Biochemist: The target is a DUF4142 domain-containing protein from Mucilaginibacter, possibly just one domain of it, and the binder is a nanobody.

Target sequence: MNKANLIITLLLTIVVAANARSWQQKFERSAFYKAMASGKVDDVDEQLTLAGNTPGHEAYEGVLLMRKAGLVGRPKDKLKYFKAGRLKFQTAFAADSNNTEYRFLRLAIQEKAPKIVKYHSNINDDKQFIIAHYKTLPPVVQQAVTEYSKTSKVLHPADL

Starting nanobody: QVQLQESGGGLVQAGGSLRLSCAASGNIDSSNPMGWYRQAPGKERELVAGIVSFVSPNYADSVKGRFTISRDNAKNTVYLQMNSLKPEDTAVYYCAVIKLNFGSPDNDVAYWGQGTQVTVSS

Modelled complex:
């Protein structure tokens, strides 16, 4: 192999390696729901990065921030993440308020939020909407709703 | 470590007013929600009013419009203004620092005051 062919071969291998190293795991709903259930801040942070890098995932990012508030220890950090997540989710929700998955995400956060933060006013409305539209949800979301219903005091398996 | 010093309890006639104060000392600030609980004889302790920095105050339905919670963040002091008092308001009133527990709708308490008696005569 002459010097010119060796240089071209080395440049092509560098480009392929650089492209392989630039690949990122994409945001996926199944991984999102697994992270939400894990109780591990590192899993939530990984999903926050993935949701933030991809347009159209602002609602999931908002919910991940509110979930993170339950996983950090300092009250100042809890308030910071909850306030930021609530605002981001509310903005995304307002743009798509009849999204059944978003109503499920809101219900799941509101049921677990302490009453002092006053984030519980939509539970009954969201419950009725989820029940009415459950059959139209993608299978991965249906599975998340069903799994949540096993321990929820608001949304029960018999409702679905 | 946090200490809560309560004052302002006592005996009052129905229709009267009292003002409770709770001075908090130690490692807390406006990031720590605070509230007033009460326990009447034979009943469970209940949240009467709660305050946290980014939402309007919480009130039990039985005291809405009659009681007002306020907070002086510079002094780490919370107040409960109690107007139009009724005999059913008779209880021991406790100041509390509330935990931000995002795993339960219940408001867990991190620190309790000693309690102050409020007695409303008919």

Where is the site?

Structural biologist: It spans a helical region including the target's P75, K76, K78, L79, F82 and K83, and a part-helix, part-loop stretch from E111 to K118. Numbering is sequential along each chain, with no antibody scheme. All structures and outcomes here are computed predictions about the interface, not measurements.

Biochemist: The first round changes G to W at position 50, in CDR2. How does that affect binding?

Structural biologist: Very negatively, the prediction says. G50 just grazes the target's I116, whereas W50 lies against the target's L87 and K88, with the nanobody docked differently. The original arrangement probably has no room for the ring. The starting design stays.

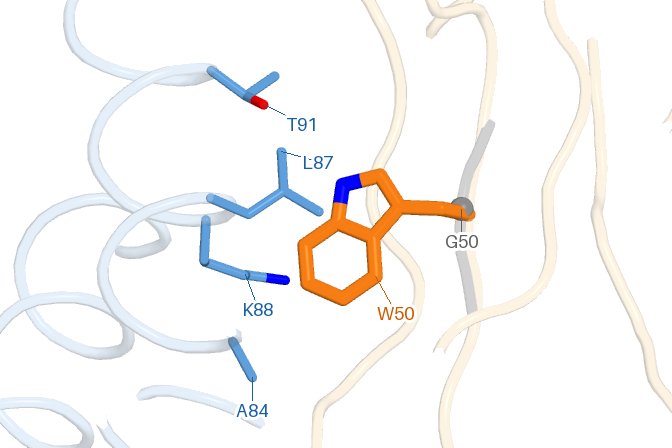
G to W at position 50 near the target's L87 and K88, with the old binder laid onto the new pose (old side chain gray, new orange, target residues blue). The close-ups each come from a single predicted structure, whose polar contacts are dashed; the text counts only contacts that most of the models share.

Biochemist: Is N to L at position 32, in CDR1, a neutral change?

Structural biologist: No, it's predicted to be beneficial. N32 only brushes the target's P75, while L32 rests against it, and the binder's D29 joins in. Leucine plausibly suits that nonpolar ring better than an amide does. This becomes the best design so far.

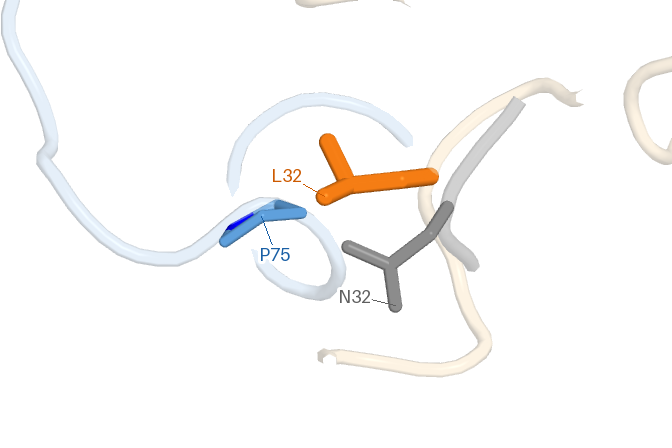
N to L at position 32, beside the target's P75.

Biochemist: Are P to D at position 105 and N to D at position 107, in CDR3, bad news together?

Structural biologist: Yes, predicted binding falls. P105 makes a backbone hydrogen bond with the target's K115, which D105 loses. D107 keeps the asparagine's bonds to the backbone of the target's K115 and I116. Despite nearby lysines, neither acid forms a salt bridge. Both mutations are dropped.

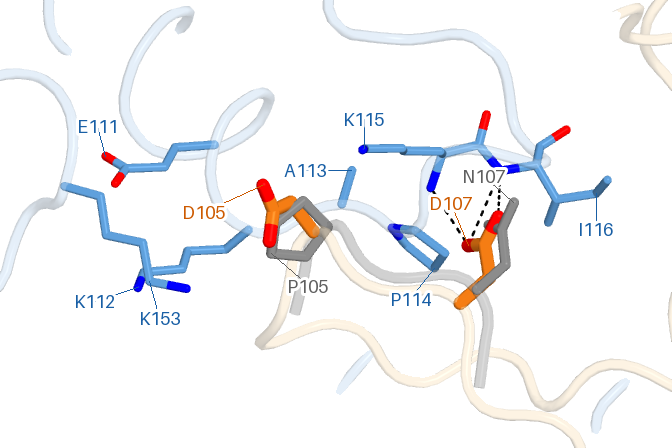
P to D at position 105 and N to D at position 107, along the target's E111 to I116.

Biochemist: Does a variant with F to N at position 54 and S to W at position 104 bind more poorly than the best design so far?

Structural biologist: Yes, far more poorly in the model. F54 in CDR2 nestles among the target's L79, F82, K83 and V117, but N54 merely skims K83. In CDR3, W104 loses the serine's backbone hydrogen bond with the target's K112. Either loss could be responsible, and neither mutation stays.

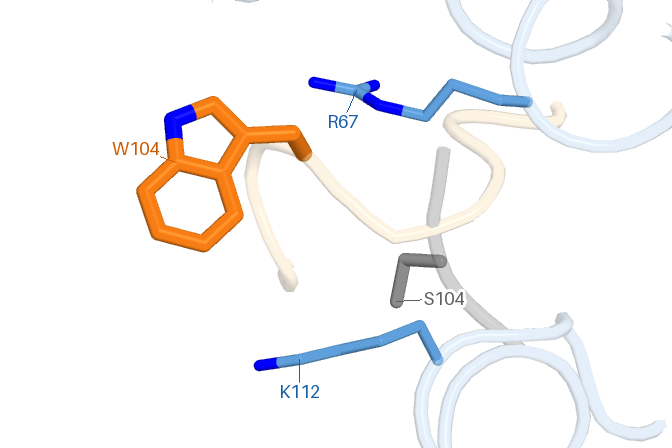
S to W at position 104 near the target's R67 and K112, with the old binder laid onto the new pose.

Biochemist: Is S to K at position 31, in CDR1, likely to be harmful?

Structural biologist: Yes, it's predicted to be very harmful. S31 sits against the target's P75 and K76, and with lysine there is no reliable docking to inspect. Repulsion from K76 is one possible reason. Serine stays.

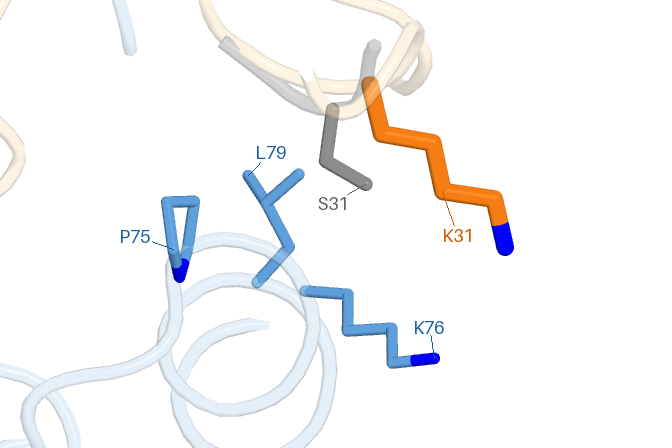
S to K at position 31, with the target's P75, K76 and L79.

Biochemist: What is the impact of F to M at position 102 with S to T at position 104?

Structural biologist: Strongly negative, by prediction. F102 in CDR3 fits among the target's A69, G70, K78, F82, A113, P114 and V117, while S104 bonds to K112. The variant's placement is uncertain, so I can only suspect that flexible methionine replaces the ring poorly, or that threonine disturbs the loop. Both are discarded.

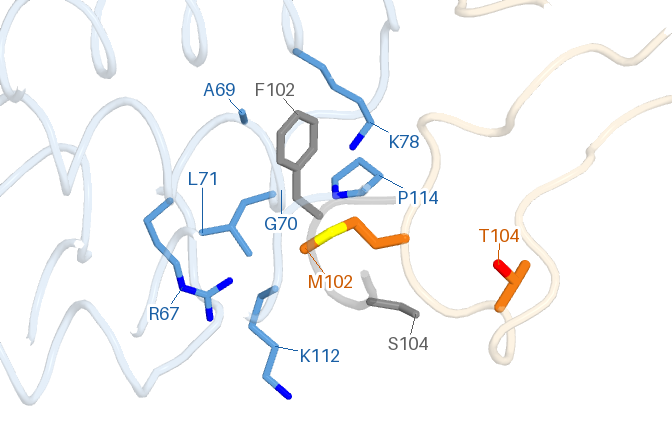
F to M at position 102 and S to T at position 104 near the target's G70, K78, K112 and P114, with the variant laid onto the earlier pose.

Biochemist: Is L to F at position 100, in CDR3, neutral?

Structural biologist: No, predicted binding drops sharply. L100 lies against the target's P75, K78 and L79. F100 leaves P75 and reaches F82, P114 and V117, and the binder's D106 gains a salt bridge with the target's K115. But the binder's F102 loses the target's K78, and S104 its backbone bond. The larger ring seems to displace its neighbours, so leucine stays.

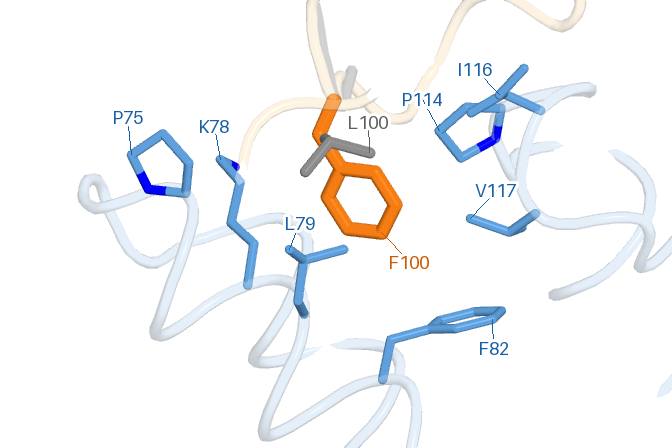
L to F at position 100, among the target's P75, K78, L79, F82 and V117.

Biochemist: Are S to Y at position 31 and F to I at position 54 bad news?

Structural biologist: No, the prediction is good news. Y31 keeps the target's P75 and K76 and extends to L79. I54 gives up the target's F82 but holds L79, K83 and V117. Tyrosine may cover more nonpolar surface while isoleucine preserves the hydrophobic contact, though I can't divide the credit. Both join L32 in the best design so far.

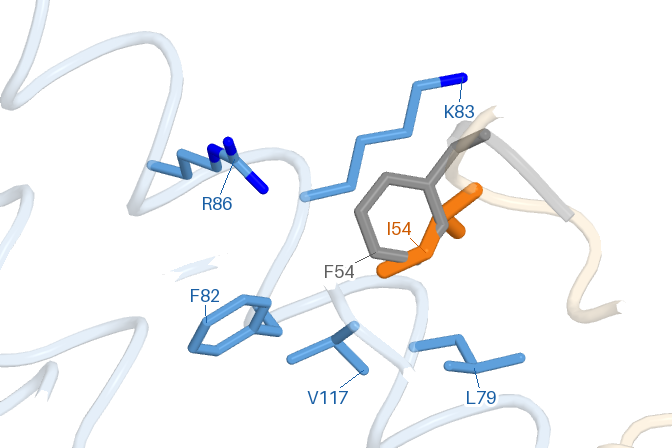
F to I at position 54, among the target's L79, F82, K83 and V117.

Biochemist: Does Y to M at position 31 with N to E at position 58 weaken binding?

Structural biologist: Yes, as modelled. M31 touches the same target residues as tyrosine. In CDR2, E58 gains a salt bridge with the target's K118 but loses the asparagine's packing and hydrogen bond at I116. An exposed charge pair may be poor compensation, although methionine could also contribute. Neither is kept.

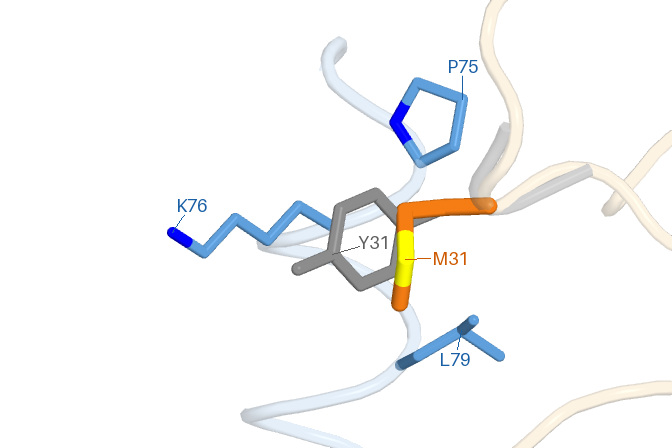
Y to M at position 31, against the target's P75, K76 and L79.

Biochemist: Is P to A at position 33, in CDR1, likely to hurt?

Structural biologist: Yes, it's expected to. Both residues touch the target's I116. The binder's D29 leaves the target's P75, while L100 and F102 gain contacts, so the contacts give no clear explanation. Proline may help by stiffening the loop, and it stays.

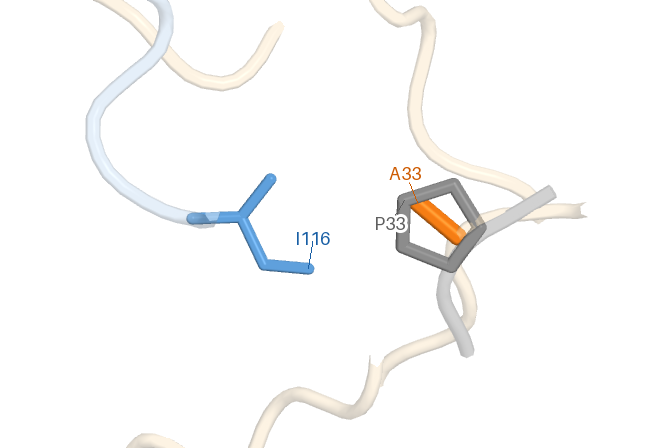
P to A at position 33, beside the target's I116.

Biochemist: How would you describe the impact of S to G at position 56, in CDR2?

Structural biologist: Very negative in the prediction. S56 hydrogen-bonds to the target's K118 through both backbone and side chain, whereas glycine makes no lasting contact. The binder's I54 also loses the target's V117, and V55 loses K118. Serine probably anchors this loop, and it is retained.

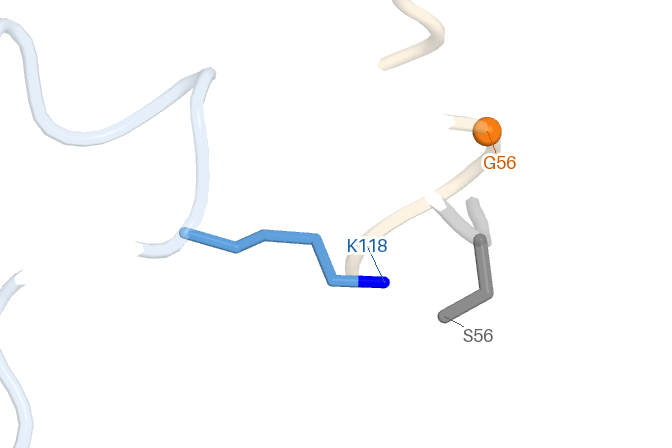
S to G at position 56, beside the target's K118.

Biochemist: Is G to H at position 50 with S to H at position 56 neutral?

Structural biologist: No, it's predicted to be severely detrimental. H50 presses on the target's I116, and H56 keeps only the backbone bond to K118. The binder's N58 and N107 lose their bonds to the target's I116 and K115, respectively. Crowding and the missing hydroxyl could both matter. The pair is dropped.

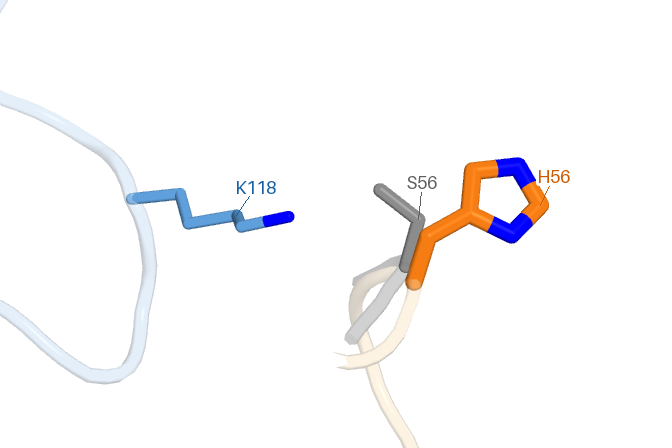
S to H at position 56, beside the target's K118.

Biochemist: Is G to F at position 50, on its own, bad news?

Structural biologist: Yes, very bad for predicted binding. F50 reaches the target's I116 and K118, but the binder's V52 loses I116, and I54 comes away from the target's L79 and K83. The ring appears to wedge CDR2 off the surface. Glycine stays.

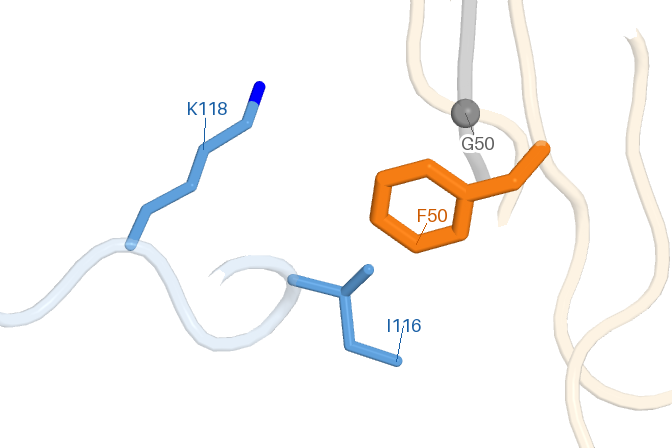
G to F at position 50, with the target's I116 and K118.

Biochemist: With D to M at position 29 and Y to D at position 31, is binding poorer than for the best design so far?

Structural biologist: Yes, according to the model. M29 loses the aspartate's contact with the target's P75. D31 gives up P75 and K76 and hardly reaches L79, with no salt bridge to K76. This patch seems to reward coverage more than opposite charge. Neither mutation is carried forward.

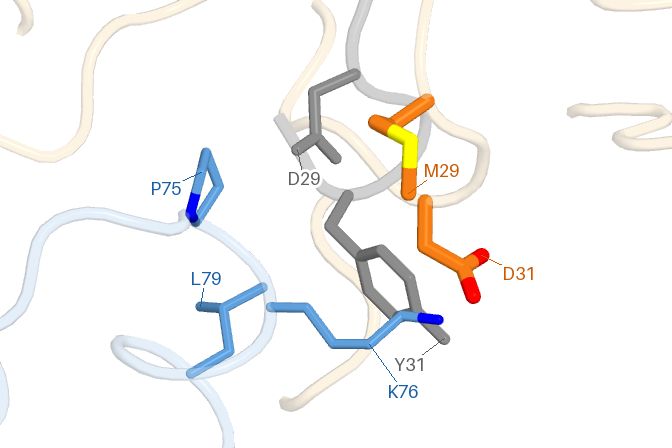
D to M at position 29 and Y to D at position 31, near the target's P75, K76 and L79.

Biochemist: Are I to V at position 98 and F to L at position 102, in CDR3, likely to be harmful?

Structural biologist: Yes, the predicted loss is large. V98 sits more snugly against the target's I116. L102 keeps the target's G70 and F82 and picks up M66 and A113, but loses A69, K78, P114 and V117. As with methionine, that suggests the ring matters, though neither substitution is tested alone. Both are dropped.

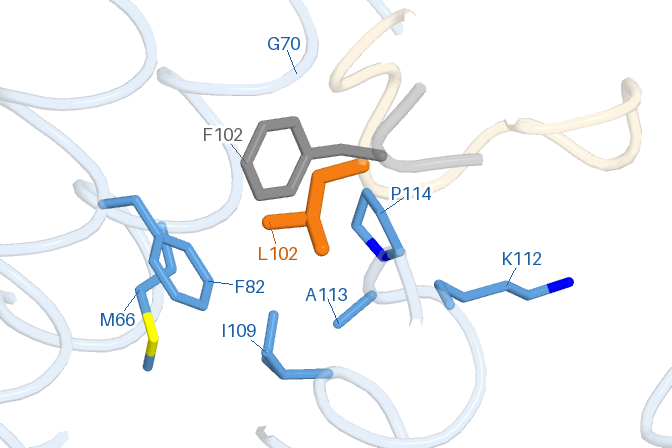
F to L at position 102, among the target's M66, G70, F82, A113 and P114.

Biochemist: What is the impact of P to Y at position 33 with N to S at position 58?

Structural biologist: Strongly negative, as computed. Y33 trades the target's I116 for P75 and L79, hydrogen-bonding to the backbone of P75, while the binder's L100 loses P75 and K78. S58 loses the asparagine's bond to I116. Tyrosine may intrude on its neighbours and serine may be too short. Neither stays.

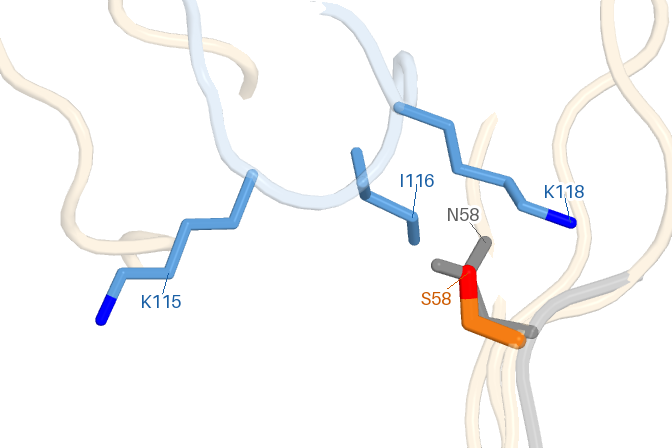
N to S at position 58, near the target's K115, I116 and K118.

Biochemist: Is L to F at position 32 with I to T at position 54 neutral?

Structural biologist: No, predicted binding is much weaker. F32 still meets the target's P75, but T54 keeps only L79, losing K83 and V117. As with asparagine, a small polar residue seems ill suited here, although F32 may share the blame. Both are discarded.

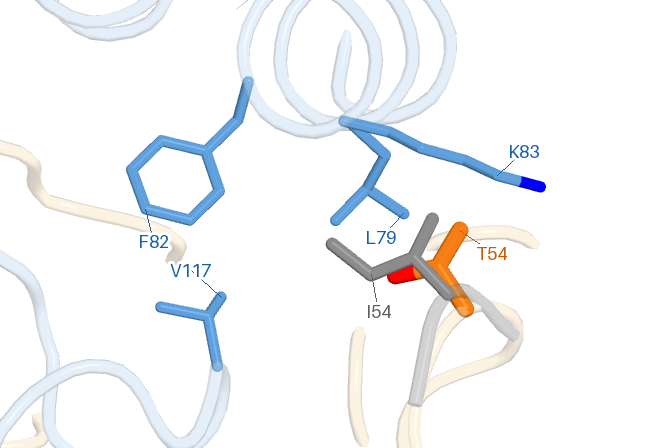
I to T at position 54, with the target's L79, F82, K83 and V117.

Biochemist: Is G to L at position 50 bad news?

Structural biologist: Yes, the prediction is far worse. Glycine lies just within reach of the target's I116, and with leucine the nanobody finds no dependable placement. Tight space would fit every substitution tried here. Glycine remains.

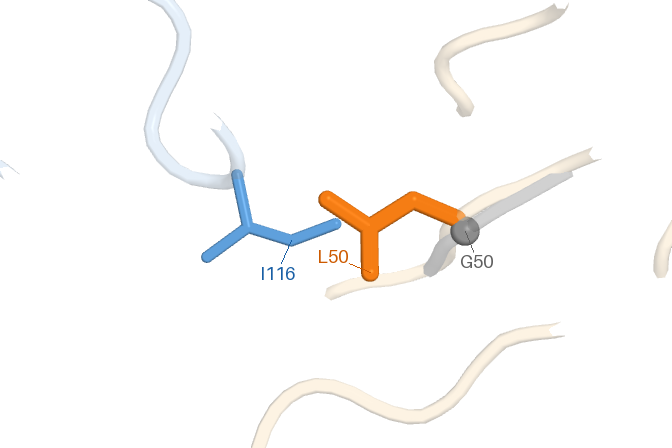
G to L at position 50 near the target's I116, with the variant laid onto the earlier pose.

Biochemist: Which design is best overall?

Structural biologist: The one with S to Y at position 31, N to L at position 32 and F to I at position 54. It is predicted to bind far better than the start, with a confidently modelled interface.

Final sequence: QVQLQESGGGLVQAGGSLRLSCAASGNIDSYLPMGWYRQAPGKERELVAGIVSIVSPNYADSVKGRFTISRDNAKNTVYLQMNSLKPEDTAVYYCAVIKLNFGSPDNDVAYWGQGTQVTVSS

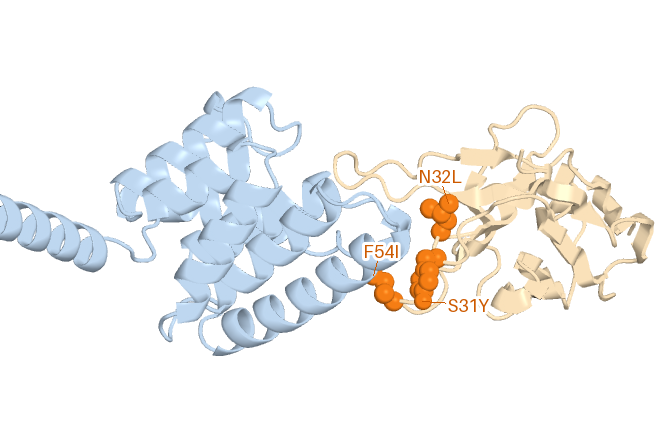
The whole final complex, with the target pale blue, the binder pale orange and side chains that differ from the start as orange spheres.

Biochemist: So what does this target want from a binder?

Structural biologist: The predictions favor nonpolar coverage of the target's P75, L79, F82 and V117, using leucine at binder positions 32 and 100 and probably tyrosine at 31, a hydrophobe such as isoleucine at 54, and phenylalanine at 102. Only the gain from L32 is isolated.

They also favor hydrogen bonds along the target's K112 to K118, from the binder's S56, N58 and N107 and the backbone of P57, S104 and P105. Proline is preferred at binder position 33 and glycine at 50.

They disfavor bulk at 50, a ring at 100, lysine at 31, loss of the serine at 56 and, less certainly, small polar residues at 54. Despite the target's many lysines, every variant that adds an acid is predicted to bind worse, so fit and hydrogen bonding look like better guides than charge.